# Reshaping a minibinder against a bacterial Nudix hydrolase

A phenylalanine on a short helix distinguishes this site on the target, a bacterial Nudix hydrolase domain-containing protein. Two helices of the starting design, an 80-residue minibinder, lay against that residue. All structures and binding effects described here were computed, not measured.

Target sequence: MTDKTSAGVLLFRRTNGETIEVLLGHMGGPFFARKDDGAWSIPKGEYEPELEDARAAASREFHEELGLFVPPGDWIPLGDVRYGSGRGKKTLTVWAVESDLDLTDMVPGTFEMEWPPRSGKQATFPEIDRADWFDLATAQQKLGTGQRPYLERLREHLAQA

Starting binder: MSPNELLLKYASKVFEFMEKNDDEEEGEEFVEKSMDDFADELEELFGDEEYGISVDDVKSALKDAVEENYDDFEERKRKR

Predicted structure:
């Protein structure tokens, strides 16, 4: 079984009444601590679609990754993006929610791995080591290319409103 | 398998190579020589687009891991 589904929430906010910013999380771990461009992601996670609704999964994963709940608000569907190599396709489904979330109390989920290499020592790392707000142009550079369509879809949705 | 787990697998192979060859500069050369194999597996399991990670990013991360941990590695090697 190689196909996987993930769901996520793209928070966005308006600053100075006009500028749209989105909330992204930075990949944790010792290999990515100093990488910036391409190392940020929409908070998301895998789920089993036969066992869990995609919106429920998006909420759960947002909380697991950041330690914060998705704030109340209307969920704007941004649809699916498919990526991955030919043996296993992954589908990401994202909703946008307008909110100004305070990140002060963020408590990311963690993982363990051997570090340094071949040391026999286990170290603990955050899955998301920081989160921040970026305007849409900056967010384009921060995200991996597979998630960038969501920025344009958000822009298009907001231009129609 | 996460990108961190995959990179640890490859970093461990680099350090194992350096343990066996007793040559400080060979680790970074080993990274260069092995990148075709690493890149093939990286694309098969993850694809650049999912995580924003290119072959150059992997190469840089592996070389950084060698550089950042070299003193600890050398002390461990000398105490063997």
């Amino acid at each position: 079984m190689t196909d996987k589904t993930s769901a996520g929430v793209l928070l966005f906010r308006r600053t100075n009444g006009e500028t749209i910013e989105v909330l992204l999380g930075h990949m944790g771990g010792p290999f990515f601590a100093r990488k910036d461009d391409g190392a940020w992601s929409i908070p998301k996670g895998e789920y089993e679609p036969e066992l869990e609704d995609a919106r429920a999964a998006a909420s759960r994963e947002f909380h697991e990754e950041l330690g914060l709940f998705v704030p109340p608000g209307d969920w704007i569907p941004l649809g699916d993006v498919r990526y991955g190599s030919g043996r296993g396709k992954k589908t990401l489904t994202v909703w946008a929610v307008e909110s100004d979330l305070d990140l002060t109390d963020m408590v990311p989920g963690t993982f363990e791995m051997e570090w340094p290499p071949r040391s026999g020592k286990q170290a603990t790392f955050p899955e998301i080591d920081r989160a921040d707000w970026f305007d849409l142009a900056t967010a384009q550079q921060k995200l991996g290319t597979g998630q960038r369509p969501y920025l344009e879809r958000l822009r298009e949705h907001l231009a129609q409103a | 398998m996460s990108p961190n787990e995959l990179l640890l697998k490859y970093a461990s192979k680099v350090f194992e190579f350096m343990e066996k060859n007793d040559d400080e500069e060979e680790g970074e050369e080993f990274v260069e020589k092995s990148m075709d194999d690493f890149a093939d597996e990286l694309e098969e399991l993850f694809g650049d687009e999912e995580y924003g990670i290119s072959v150059d990013d992997v190469k840089s991360a592996l070389k950084d891991a060698v550089e950042e941990n070299y003193d600890d590695f050398e002390e461990r090697k000398r105490k063997r």

Each mutant was built from, and compared with, the current lead, initially the starting binder.

## 1. N4V + E50W

Binder N4, in helix 1, hydrogen-bonded to the target's G28 backbone and touched its F32, F111 and M113. Binder loop residue E50 lay against target Y83 and formed a salt bridge with K90. When N4V + E50W was introduced, predicted binding declined sharply. No reliable pose emerged, and either lost polar interaction could have mattered.

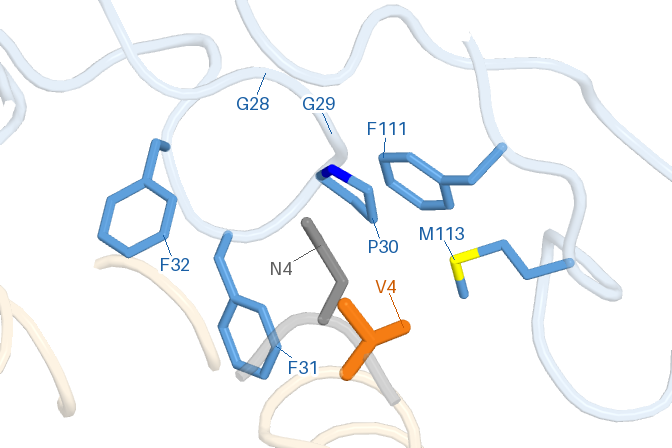
N4V near target G28, F32, F111 and M113, with the old side chain gray, the new one orange and target residues blue. These views use one predicted model apiece and draw its polar contacts as dashes; only those that persist from model to model count as bonds in the text.

## 2. E49L + G52H

In the binder's loop, E49 made a backbone hydrogen bond with target G146, while G52 grazed target K35, G38 and G144. Once both changes were in the sequence, predicted affinity was essentially unchanged. H52 rested against target G144, but L49 had no stable contact and binder E50 lost its salt bridge, so gains and losses may have cancelled.

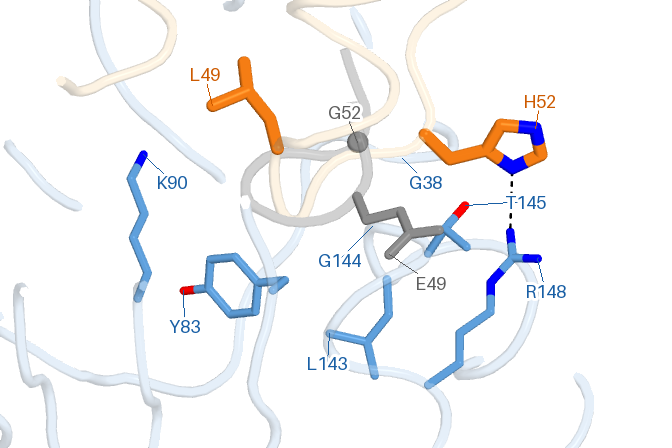
E49L + G52H with target Y83, K90, G144 and T145.

## 3. L8F + E44D

Binder L8, in helix 1, nestled against target M113, E114, W115 and P117; E44, in helix 2, skimmed target S85. Modelled binding with L8F + E44D worsened. F8 lacked the W115 contact and binder N4 lost target M113, although binder Y51 gained a hydrogen bond to target K44. The rigid ring may have fitted less well than leucine.

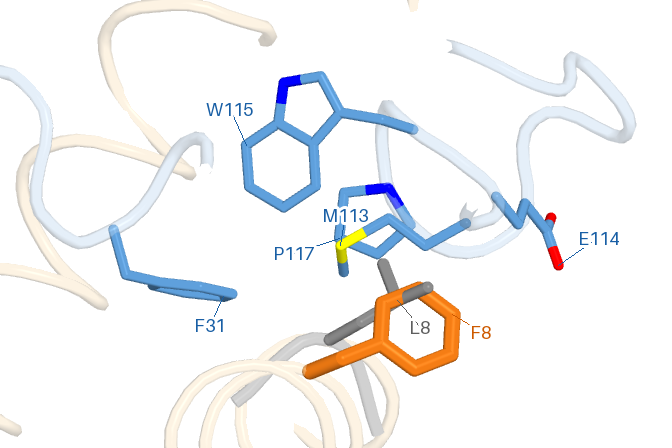
L8F beside target M113, E114, W115 and P117.

## 4. N4L + E44L

These changes replaced the binder amide bonded to target G28 and the glutamate near target S85. The N4L + E44L mutant was predicted to bind far worse, and could not be placed with confidence. Leucine is close to asparagine in size, but its side chain cannot hydrogen-bond, a plausible cause.

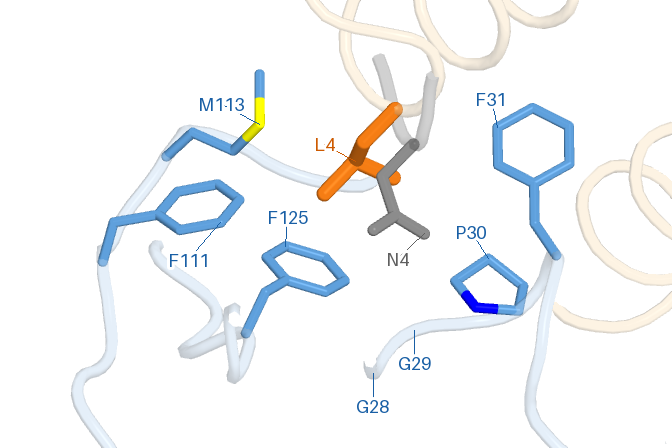
N4L among target G28, F31, F111 and M113.

## 5. N4I + I53A

Binder N4, the partner of target G28, changed alongside loop residue I53, which leaned on target F32. The computed result was much weaker binding. With no dependable pose, the missing amide and the shortened hydrophobic side chain both remained suspects.

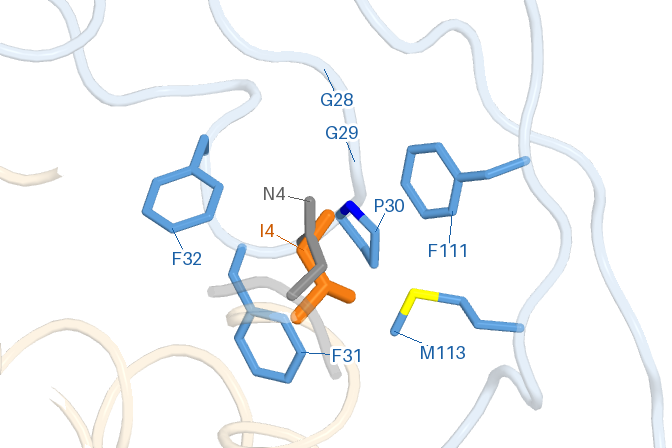
N4I, laid onto the earlier design's pose, near target G28, F32 and M113.

## 6. L8N + E44D

Binder L8, which lay along target M113 to W115 and P117, became polar, and E44, near target S85, was shortened. In this binder, L8N + E44D did not appreciably alter predicted binding. N8 touched target F31, M113 and W115 and hydrogen-bonded to the E114 backbone, perhaps offsetting losses such as binder E16's salt bridge to target R118. Because mutant 3 also carried E44D, its decline pointed to L8F.

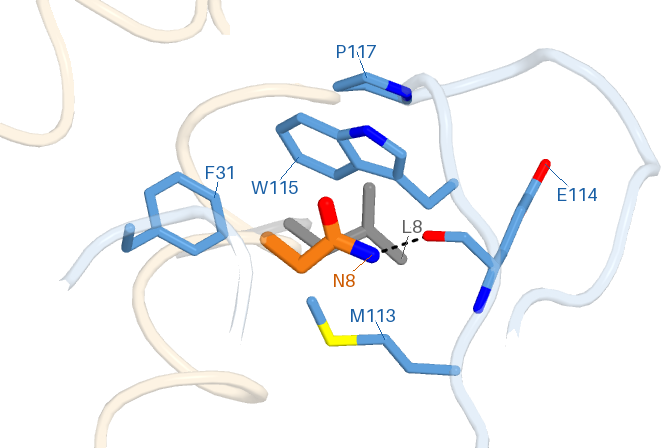
L8N with target F31, M113, E114 and W115.

## 7. L7R + E68M

Binder L7, in helix 1, contacted target F31 and F32, while E68, in helix 3, paired with target R34. When L7R + E68M entered the current lead, predicted binding declined. The pose was uncertain; a charge beside the aromatic rings or the loss of the salt bridge could have been responsible.

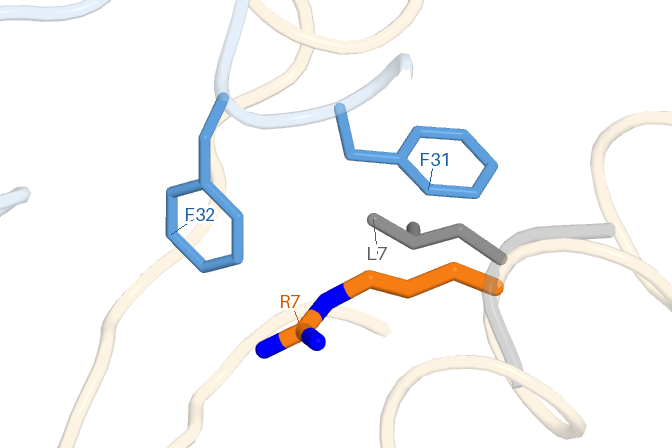
L7R next to target F31 and F32.

## 8. E44W + I53K

Binder E44 only brushed target S85, and I53 sat against target F32. Once E44W + I53K was in place, predicted affinity was much higher, and this mutant became the current lead.

W44 lay against target G86, whose lack of a side chain can leave backbone open to a flat ring. K53 formed a salt bridge with target D37. Helix 1 contacts also shifted: N4 gained a hydrogen bond to the target's F31 backbone, and L7 traded target F32 for P30. Neither change could be credited alone.

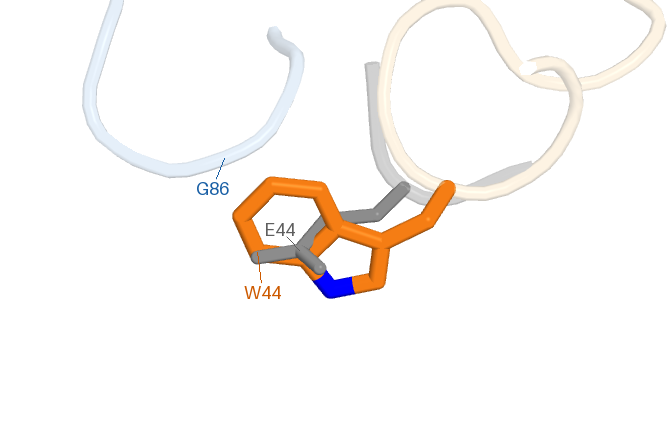
E44W beside target G86, with the old binder laid onto the new pose.

## 9. N4F + E49S

Binder N4 now bonded to the backbones of target G28 and F31, and E49 shared a backbone hydrogen bond with target T145. Predicted binding with N4F + E49S worsened greatly, leaving no trustworthy pose. As with the other hydrophobic replacements of N4, losing its hydrogen bonds was the likely problem.

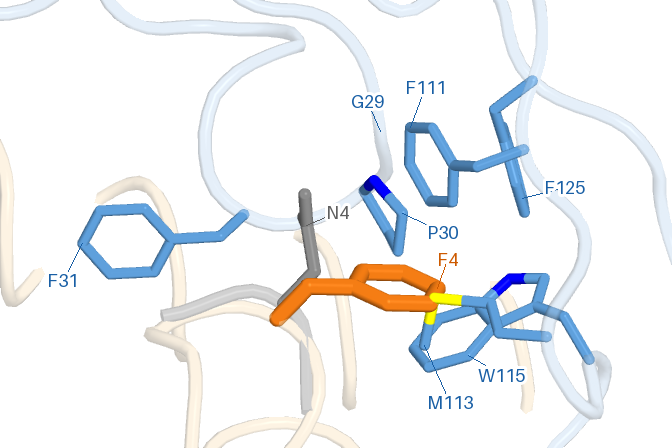
N4F, laid onto the earlier design's pose, near target P30, F31, F111 and M113.

## 10. W44Y + G52A

Binder W44 rested on target G86, and G52 scarcely reached target G38. The W44Y + G52A mutant was expected to bind about as well as the current lead. Y44 met target R87 instead, while A52 made no lasting contact. This target loop seemed to accept either aromatic ring, but the current lead kept W44.

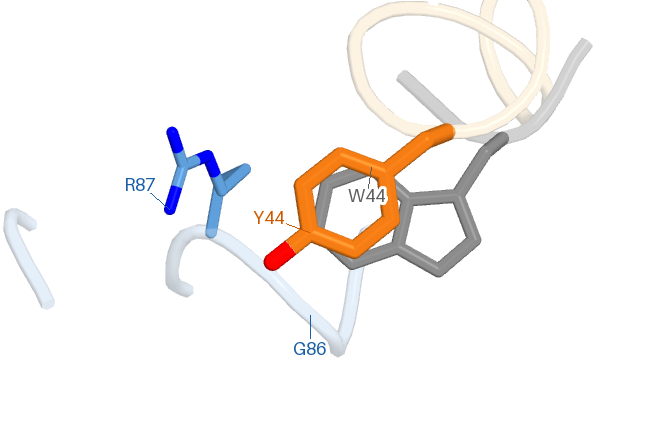
W44Y alongside target G86 and R87.

## 11. N4H + K53Y

Binder N4 held the target's G28 and F31 backbones, and K53 paired with target D37. The calculation for N4H + K53Y gave weaker binding. H4 kept both hydrogen bonds, while Y53 exchanged the salt bridge for contacts with target F31, F32, K35 and A39. Binder P3 lost target F32 and binder Y51 lost target M27, suggesting that the new rings disturbed their neighbours.

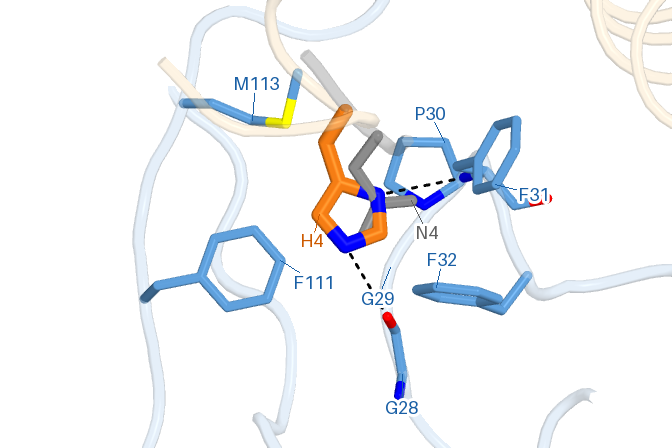
N4H amid target G28, F31, F32 and F111.

## 12. F46K + D57S

Binder F46, in helix 2, lightly touched target S85 and K90; D57, in helix 3, formed a salt bridge and a backbone hydrogen bond with target K35. Here F46K + D57S reduced predicted binding. S57 hydrogen-bonded to K35 without the charge pairing, and K46 merely grazed target G84. Losing the phenylalanine may have unsettled the binder, though the contacts did not establish a cause.

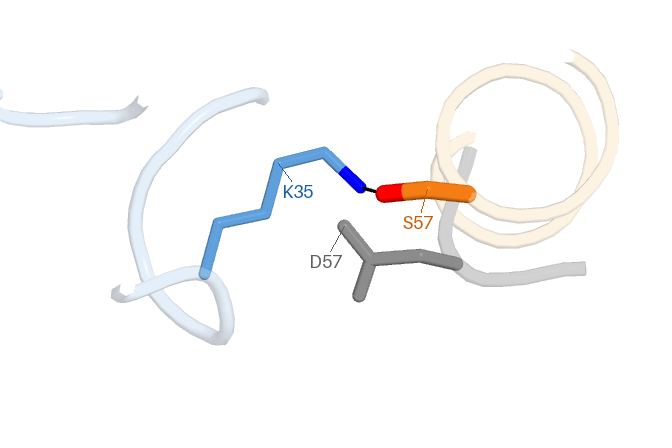
D57S facing target K35.

## 13. E5Y + K53I

Binder E5, in helix 1, had marginal contact with target M113, while K53 bridged to target D37. When E5Y + K53I was introduced, modelled binding fell steeply. Y5 touched target M113 and bonded to the E112 backbone, and I53 returned to target F32. Binder N4 lost its bond to target F31, and L7 lost target P30. The seating of helix 1 may have mattered more than the added contacts.

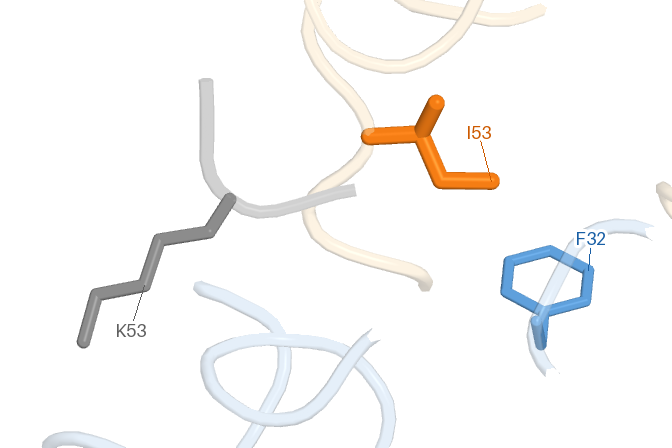
K53I near target F32, with the old binder laid onto the new pose.

## 14. L7I + E19K

In binder helix 1, L7 fitted against target P30, F31 and W115, and E19 formed a salt bridge with target R118. Once L7I + E19K was in the sequence, predicted affinity was much lower, with no convincing pose. Lysine could have repelled R118, or isoleucine's branching near the backbone could have spoiled the fit.

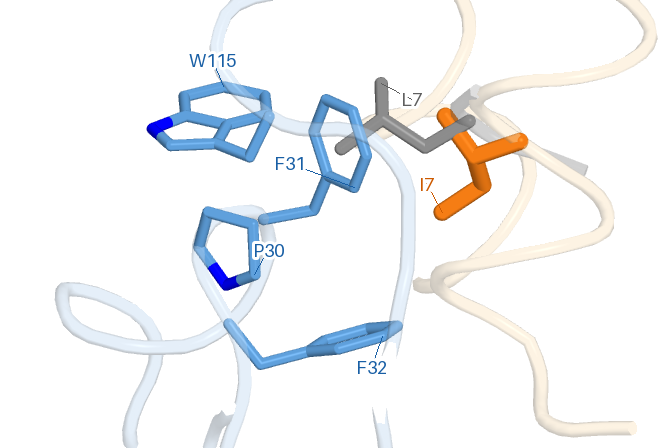
L7I among target P30, F31, F32 and W115.

## 15. L42F + D57P

Binder L42, in helix 2, touched target F31, and D57 paired with target K35. Predicted binding with L42F + D57P held roughly steady, leaving the current lead in place. F42 kept the F31 contact, and P57 kept the backbone bond to K35, so that salt bridge appeared dispensable. A new backbone bond between binder W44 and target G86 may have compensated.

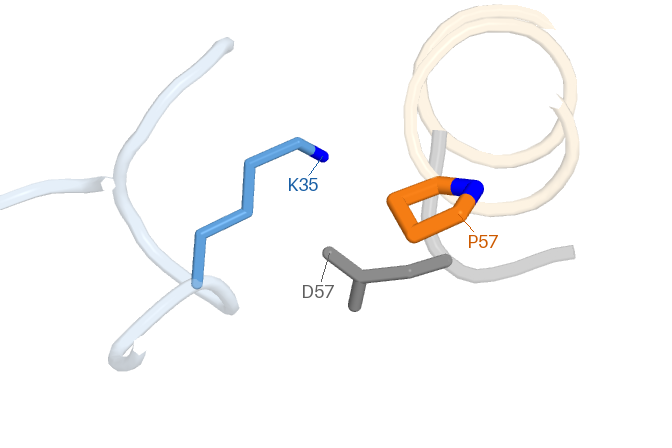
D57P beside target K35.

## 16. L42F + K53I

Binder L42 lay against target F31, and K53 formed the salt bridge with target D37. In this binder, L42F + K53I boosted predicted binding, and the mutant became the current lead.

Both new side chains contacted target F31, with I53 also reaching F32 and K35. Binder W44 gained the backbone bond to target G86, and N4 kept both its hydrogen bonds. Better burial of F31 plausibly outweighed the lost salt bridges to target D37 and K35. Neither change had brought a gain in its earlier pairing, so the benefit may have depended on the combination.

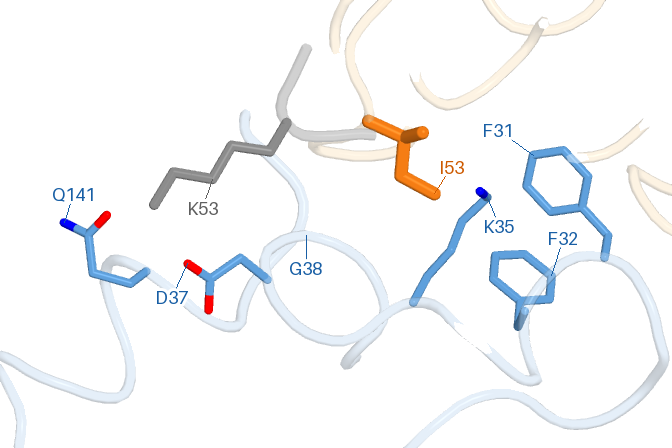
K53I with target F31, F32, K35 and D37.

## What the predictions favored

Mutant 16 was the best design, with far stronger predicted binding than the start and a confidently modelled interface. It carried L42F + E44W, position 53 having returned to isoleucine.

Final binder: MSPNELLLKYASKVFEFMEKNDDEEEGEEFVEKSMDDFADEFEWLFGDEEYGISVDDVKSALKDAVEENYDDFEERKRKR

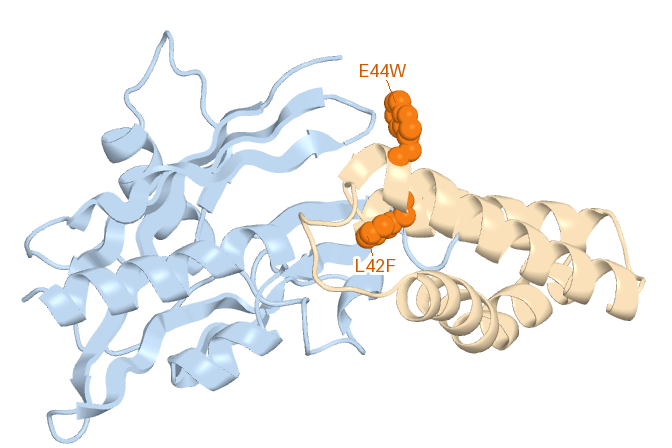
The final complex, with the target pale blue, the binder pale orange and side chains that differ from the start as orange spheres.

The predictions favored a hydrophobic cradle for target F31, including binder L7, F38, F42, I53, V58 and A61. Beside it they favored asparagine at binder position 4, bonded to the target's G28 and F31 backbones. Position 8 accepted leucine or asparagine, and position 44 suited tryptophan or tyrosine against the target's G86 and R87. Acidic binder residues met the surrounding positive charges: E16 and E19 paired with target R118, E50 with K90, and D64 and E68 with R34.

The clearest thing to avoid was a hydrophobic residue at binder position 4. Mutants that replaced L7, put a ring at position 4, 5 or 8, or placed lysine at 19 or 46 were also disfavored, although each carried a second change that may have shared the blame.